# A minibinder on the surface of a Lacticaseibacillus flavodoxin domain

The surface this binder covers belongs to a flavodoxin domain-containing protein from Lacticaseibacillus. It comprises an exposed β-strand, a protruding phenylalanine just beyond it, the face of a neighbouring helix, and a loop carrying leucine and arginine side by side.

Target sequence: MGQTVIVYSSQTGFTQGYALWIARVLHCEVLDVAFVTPDDLIHTRLVIYGAHATKRGGVAGFRPFYQQYQLALPHQLIVFGTGLLPPTQIDLQQLRQHTFRSCHTQPQLFYFDGEMNPDTMPLRIKLPYYSQKRKLKEKPPAGGVGAVRPLLDEVARLEASGAI

Starting binder, 81 residues: MKWKDLSFPELEELQKKRLREELKKRGIDVKFALAIGIDKSGDYVFNVKLIGVPEDSPEYKIAKKWIDRENEKLLKELEEE

Predicted complex (target, then binder):
Amino acid sequence: MGQTVIVYSSQTGFTQGYALWIARVLHCEVLDVAFVTPDDLIHTRLVIYGAHATKRGGVAGFRPFYQQYQLALPHQLIVFGTGLLPPTQIDLQQLRQHTFRSCHTQPQLFYFDGEMNPDTMPLRIKLPYYSQKRKLKEKPPAGGVGAVRPLLDEVARLEASGAI
Amino acid sequence: MKWKDLSFPELEELQKKRLREELKKRGIDVKFALAIGIDKSGDYVFNVKLIGVPEDSPEYKIAKKWIDRENEKLLKELEEE
């Protein structure tokens, strides 16, 4: 099932952690943007792009990524930004404006704060959580990883509608 | 130290250091990128890319063989609980 790919750009590990977590729930491929080729994208139905978000810059690197790969990208895109500010301090419409300026597409946009910090979570702790979650088909626990629930719900909506 | 006790960035840094040492032993001095991803099978994987080096070169083949063995080790480390 090469239908969904998550692409991330990360200097600090926040974005990487969220990307890896989402991919384990969705059971899909993850690539650092440095490793992406058109062949990774051309057969997908959904691409999820994640990177650091700033108030004035949007989600970092999305415009160059979109411009570079737009001929290979699927119609459905989801974008998420990460940052140290709590979501209550993020103007999502402004972030959206800066991220998608001059883009034809209007992806759904999500923001996750650094409360979930994979840099401080041992890989061992993450592994049992992923394994149990997939076997039990339960939603993530409340707290840091619960922040991705709205994105996961959007993917489920797209699947149910046939868009992906 | 067990890989399961490392964060993803810590594990990436460890593997970058180890690959640099391995290449140095063979007299290979190239830049590379290394990152953890998830492959099409849903398994964690180390990805490697040599910078400025043709993919069919001996240097690239050495790095790929090394990372393939490291990916086998990664699967074993993650199965041991």

The binder's first strand lies along the exposed strand, with its Ile38 hydrogen-bonded, backbone to backbone, to target Val30. Near its N-terminus, the binder's main chain pairs with target Leu123 and Arg124.

All structures and binding effects described here, however plausible, are computed predictions and not measurements. Each candidate is made from, and compared with, the best design so far, called the template.

## K4I, I38M and D39N

Binder Lys4 pairs with the target loop, Ile38 rests against target Leu20 and Val30, and Asp39 grazes target Glu29. Modeled together, K4I, I38M and D39N appear to impair binding, and the template stands.

Met38 reaches further, to target Ala23 and Arg24, while binder Lys40 loses its salt bridge to Glu29. Broader contact need not mean better fit, although no single mutation can be blamed.

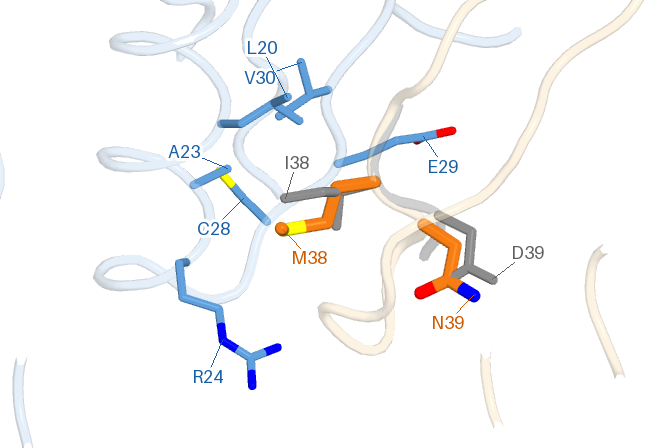
I38M and D39N beside target Leu20, Ala23, Arg24, Glu29 and Val30, with old side chains gray, new ones orange and target residues blue. Here and below, any dashes link polar atoms that lie close in one sampled model; the text goes by what most predictions agree on, which may be fewer bonds.

## K4Y, L6W, L34H and S41L

Binder Lys4 and Leu6 hydrogen-bond to the target loop's backbone, Leu34 brushes target Phe35, and Ser41 has no lasting contact. In the K4Y, L6W, L34H and S41L variant, predicted recognition of the target is far poorer, and the mutations are dropped.

No reliable binding geometry emerges. Two aromatic rings might crowd the loop, but there are no contacts to confirm this.

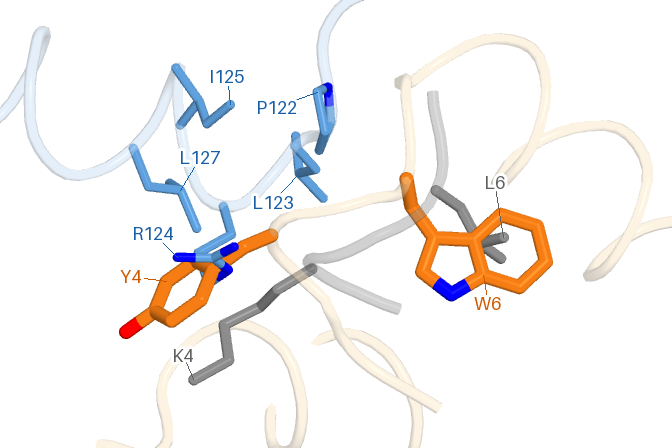
K4Y and L6W, laid onto the template's pose, near target Pro122, Leu123, Arg124 and Ile125.

## A33M and A35L

Binder Ala33 and Ala35 lie against target Phe35, and Ala35 also meets target Asp32. With A33M and A35L, the complex is predicted to form much less readily, so the template is kept.

The binder cannot be placed with confidence. Plausibly, leucine needs more room than the closely approaching strands allow, although its effect is not separated from that of methionine.

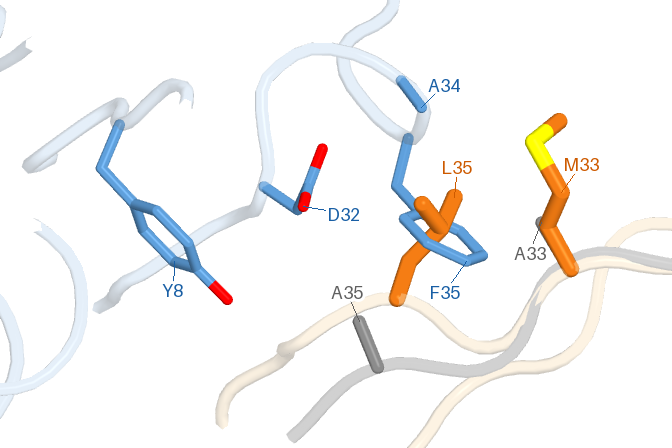
A35L and A33M, superimposed on the template's pose, with target Tyr8, Asp32, Ala34 and Phe35.

## K4R and K40P

Binder Lys4 lies along target Arg124, and Lys40 forms a salt bridge with target Glu29. Modeling suggests that K4R with K40P greatly loosens binding, and neither is retained.

The pose is too uncertain to read. Arginine preserves charge, whereas proline removes a backbone NH and restricts the chain, so distortion of the loop after the first strand is one possible cause.

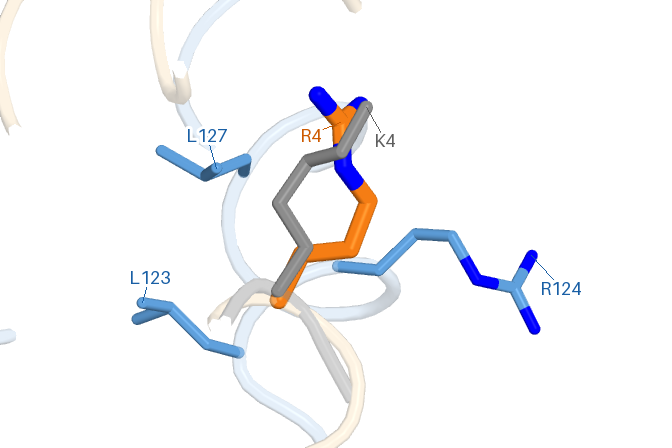
K4R, laid onto the template's pose, beside target Leu123, Arg124 and Leu127.

## A33I and N47R

Binder Ala33 and Asn47, on separate strands, both touch target Phe35. The candidate carrying A33I and N47R is predicted to bind more strongly, and it becomes the template.

Both new residues keep that contact. Arg47 also forms a salt bridge with target Glu29, hydrogen-bonds to the Val30 backbone and lies against Leu31. Its long aliphatic stem and charged tip seem well matched to this mixed surface, though Ile33 may share the credit.

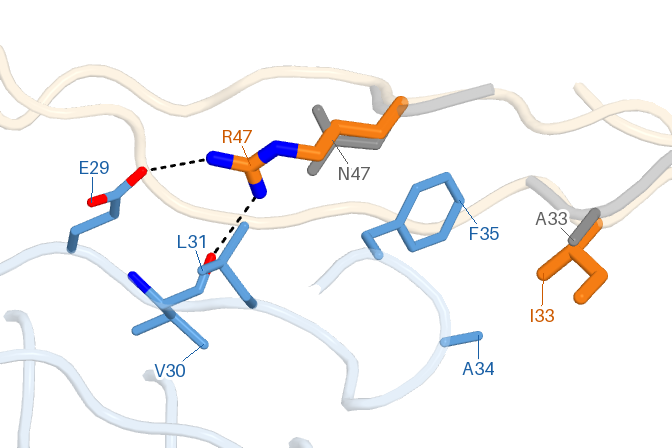
N47R and A33I with target Glu29, Val30, Leu31, Ala34 and Phe35.

## S7F and I38N

Binder Ser7 skims target Leu123, while Ile38 sits among target Leu20, Ala23 and Val30. When S7F and I38N are modeled, they appear to impair binding severely and are discarded.

Phe7 gains contact with Leu123 and Arg124. Asn38 keeps the backbone pairing but leaves Leu20, and the salt bridge from binder Lys40 disappears. A polar amide in a nonpolar patch probably costs more than the new ring returns.

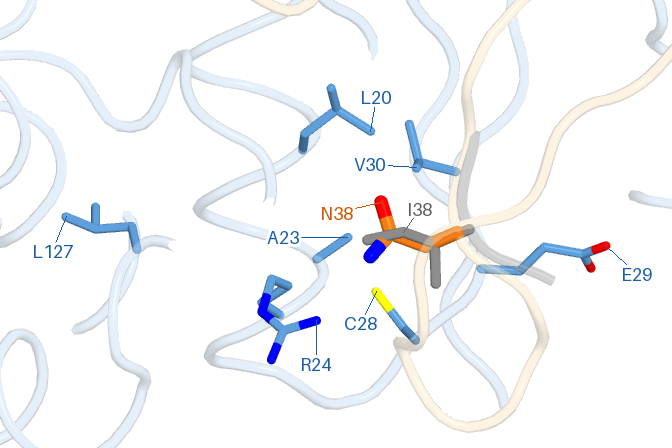
I38N among target Leu20, Ala23, Arg24 and Val30.

## I38L, R47F, K49V and L78D

Binder Ile38 and Arg47 hold the exposed strand, Lys49 bonds to the backbone of target Ala34, and Leu78, in the second helix, meets target Ile125 and Lys126. In the I38L, R47F, K49V and L78D variant, computed recognition is far poorer, leaving the template unchanged.

No dependable pose is found. Phenylalanine and valine cannot supply the polar bonds of arginine and lysine, which may account for part of the loss.

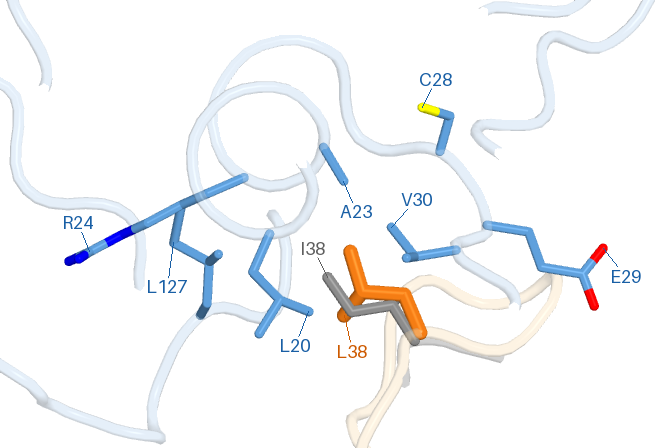
I38L, superimposed on the template's pose, near target Leu20, Ala23, Arg24 and Val30.

## K4R, I33S, K40R and Y44Q

In this template, binder Lys4 only brushes the target loop, while Ile33, Lys40 and Tyr44 engage target Phe35, Glu29 and Leu20, respectively. Upon mutation to K4R, I33S, K40R and Y44Q, the complex is expected to form far less readily, and the candidate is set aside.

Arg40 bridges to both Glu29 and Asp40 of the target, and Ser33 still meets Phe35, but Gln44 loses Leu20. Extra charge pairing apparently fails to replace nonpolar surface.

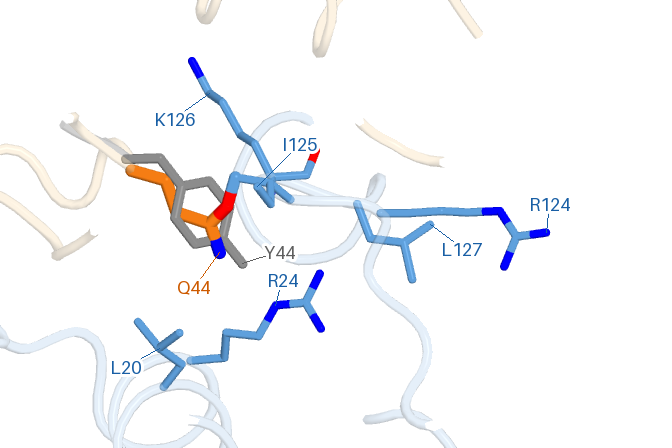
Y44Q with target Leu20, Arg24, Ile125 and Leu127.

## E12A and G37A

Binder Glu12, in the first helix, hydrogen-bonds to target Gln16, and Gly37 lightly contacts target Leu20 and Val30. The modeled complex suggests that E12A with G37A loosens binding sharply, so both are rejected.

Ala12 loses the hydrogen bond, and binder Arg47 lets go of target Glu29, Val30 and Leu31. The missing bond may matter, or a methyl group at position 37 may disturb the fit between the strands.

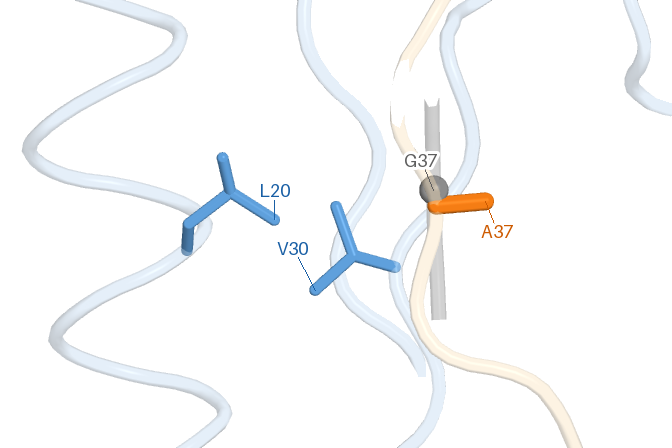
G37A beside target Leu20 and Val30.

## F8G, P9K, Q15M and D39N

Binder Phe8 leans on target Leu20 and Leu123. Pro9 and Asp39 graze target Gln16 and Glu29, respectively, and Gln15 has no persistent partner. With F8G, P9K, Q15M and D39N, the binder is predicted to bind more strongly, and all four are carried forward.

Gly8 makes only light contact, but the Lys9 backbone bonds to Gln16 and binder Lys4 regains its pairing with the target loop. Met15 and Asn39 add no contacts, and Lys40 loses its salt bridge. Removing a bulky ring and a proline may let the start of the helix settle against the target.

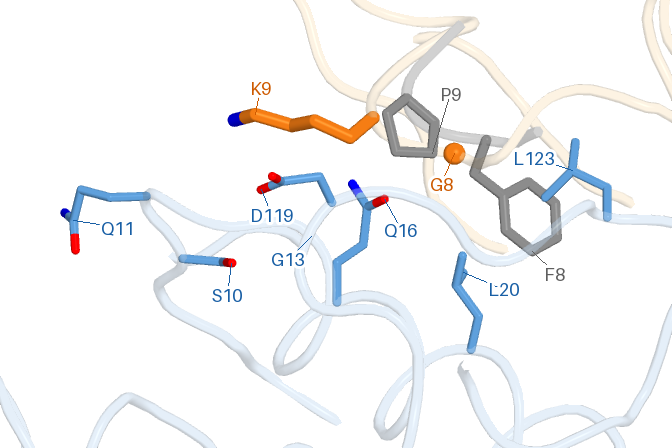
F8G and P9K near target Gln11, Gly13, Gln16, Leu20 and Leu123.

## D5E, I36T and G37S

Binder Asp5 forms a salt bridge with target Arg124, the Ile36 backbone bonds to target Tyr8, and Gly37 lies near target Val30. As modeled, D5E, I36T and G37S appear to impair binding greatly, and the template remains.

Thr36 keeps its bond and touches target Leu20, but Glu5 loses the bridge and binder Lys4 comes away from the loop. Since glutamate retains the charge, geometry may be what matters here, although the strand mutations could also contribute.

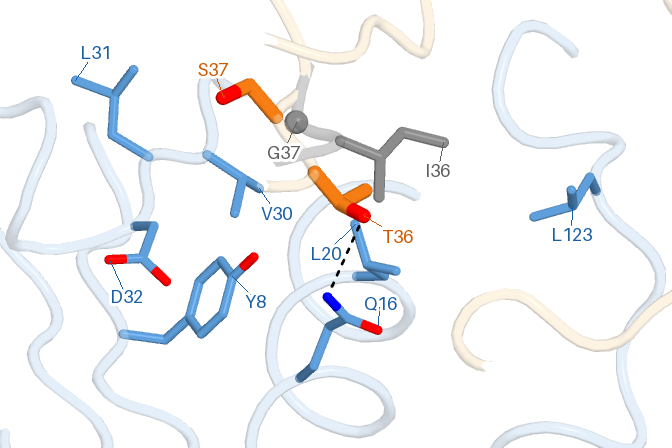
I36T and G37S with target Tyr8, Leu20, Val30, Leu31 and Asp32.

## K4T, I67V and L78M

Binder Lys4 pairs with target Leu123 and Arg124, Leu78 touches Leu123, and Ile67, in the second helix, has no stable target contact. In the K4T, I67V and L78M variant, predicted recognition is better, making this the new template.

Thr4 and Met78 preserve the earlier contacts, and Val67 adds none. Elsewhere, binder Lys9, Ile36 and Glu81 gain contact with target Thr12, Gln16 and Arg124, respectively. A subtle reseating is plausible, but the mutated residues' own contacts do not explain the gain.

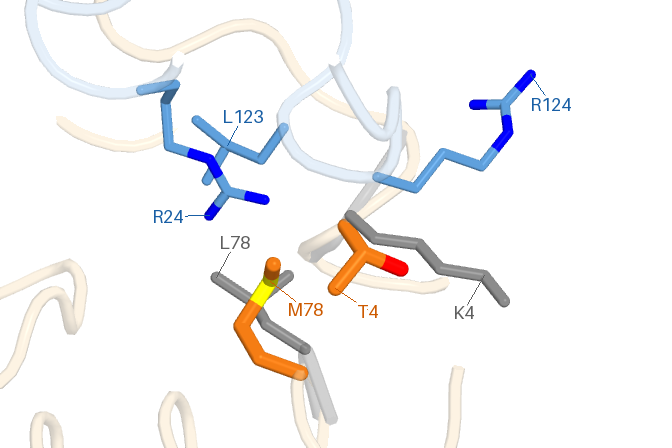
K4T and L78M beside target Arg24, Leu123 and Arg124.

## G8Q, I33F, I36T and Y44W

Binder Gly8 lies near target Gln16 and Leu123, and Ile36 rests on both. Ile33 covers target Ala34 and Phe35, while Tyr44 meets target Leu20, Arg24 and Leu123. With G8Q, I33F, I36T and Y44W, the complex is predicted to form much less readily, and none is kept.

Gln8 and Thr36 hydrogen-bond to Gln16, and Phe33 reaches target Asp32. However, the binder shifts, Trp44 leaves Leu20 and Arg24, and binder Lys9 loses target Thr12, Gly13 and Gln16. The added bulk may force a less favorable seating.

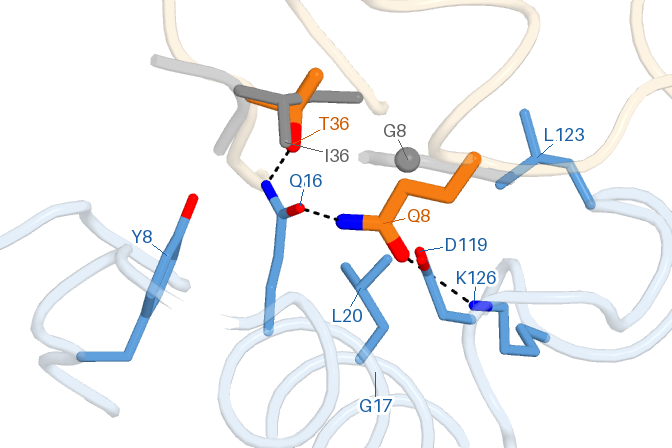
G8Q and I36T with target Tyr8, Gln16, Leu123 and Lys126.

## L11S, L34F, I36V and I38V

Binder Leu11 and Leu34 lie at the margins of the interface. Ile36 contacts target Gln16 and Leu123, and Ile38 contacts target Leu20, Arg24 and Val30. The candidate bearing L11S, L34F, I36V and I38V is computed to bind more weakly and is not adopted.

Ser11 and Phe34 stay marginal. Both valines keep their backbone bonds, but of those packing partners only Val30 remains. Valine, one carbon smaller than isoleucine, probably underfills these sites.

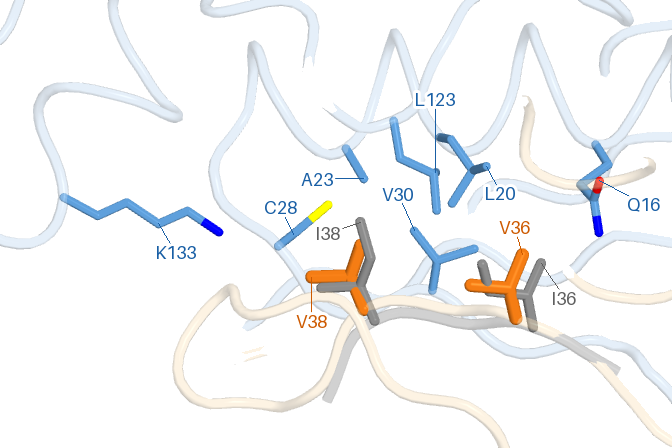
I38V and I36V near target Gln16, Leu20, Val30 and Leu123.

## L6Y and I36L

Binder Leu6 pairs with the backbone of target Leu123, while Ile36 nestles against that residue and target Gln16. The modeled complex suggests that L6Y with I36L loosens binding, so the template is retained.

Both positions keep their backbone bonds, but Leu36 loses its packing against Gln16 and Leu123. Because leucine and isoleucine are isomers, shape seems to count as well as size, though Tyr6 may play a part.

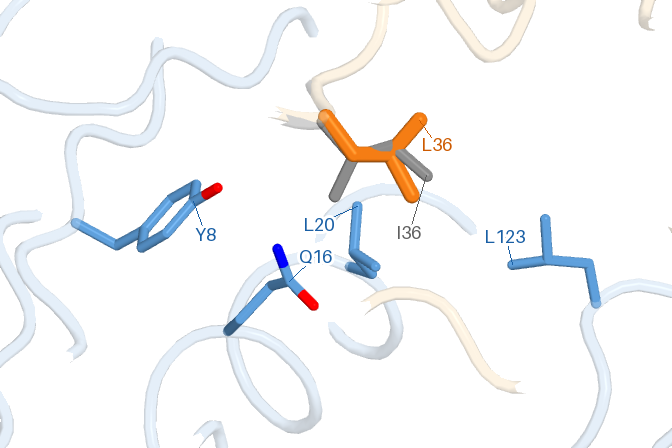
I36L with target Tyr8, Gln16, Leu20 and Leu123.

## The resulting binder

The best design carries K4T, F8G, P9K, Q15M, A33I, D39N, N47R, I67V and L78M. It is predicted to bind far better than the starting binder, and its interface is modeled with confidence.

Final sequence: MKWTDLSGKELEELMKKRLREELKKRGIDVKFILAIGINKSGDYVFRVKLIGVPEDSPEYKIAKKWVDRENEKLLKEMEEE

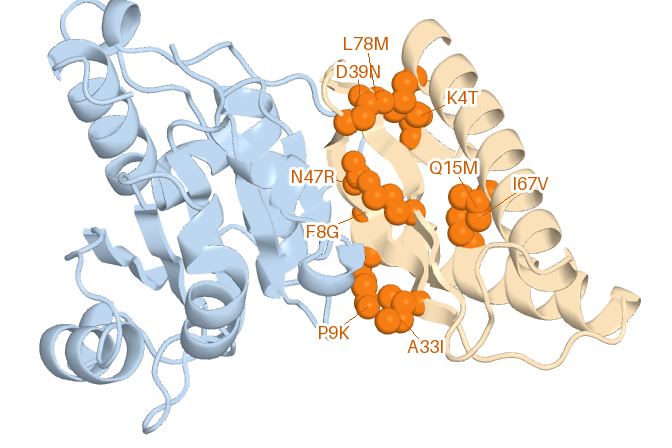
The whole final complex, with the target pale blue, the binder pale orange and side chains that differ from the start as orange spheres.

## What the target asks of a binder

The predictions favor a binder strand whose backbone bonds to target Tyr8 and Val30, with isoleucine at binder positions 36 and 38. Every candidate that replaces either fares worse, though always alongside other mutations. Small Ala35 and Gly37 accompany the better designs, as does Tyr44 against target Leu20. Around target Phe35, the favored binder residues are nonpolar Ile33 and the long, basic Arg47 and Lys49, with Arg47 also reaching target Glu29.

At the target's Leu123 and Arg124, the models favor backbone pairing through binder positions 4 and 6, a short acidic side chain at 5 and a nonpolar one at 78. Near target Gln16, they favor binder Gly8 and Lys9, with Glu12 as a hydrogen-bond partner.

The predictions argue against crowding the paired strands, putting polar residues on the Leu20 patch, and trading established backbone bonds or close packing for extra contacts elsewhere.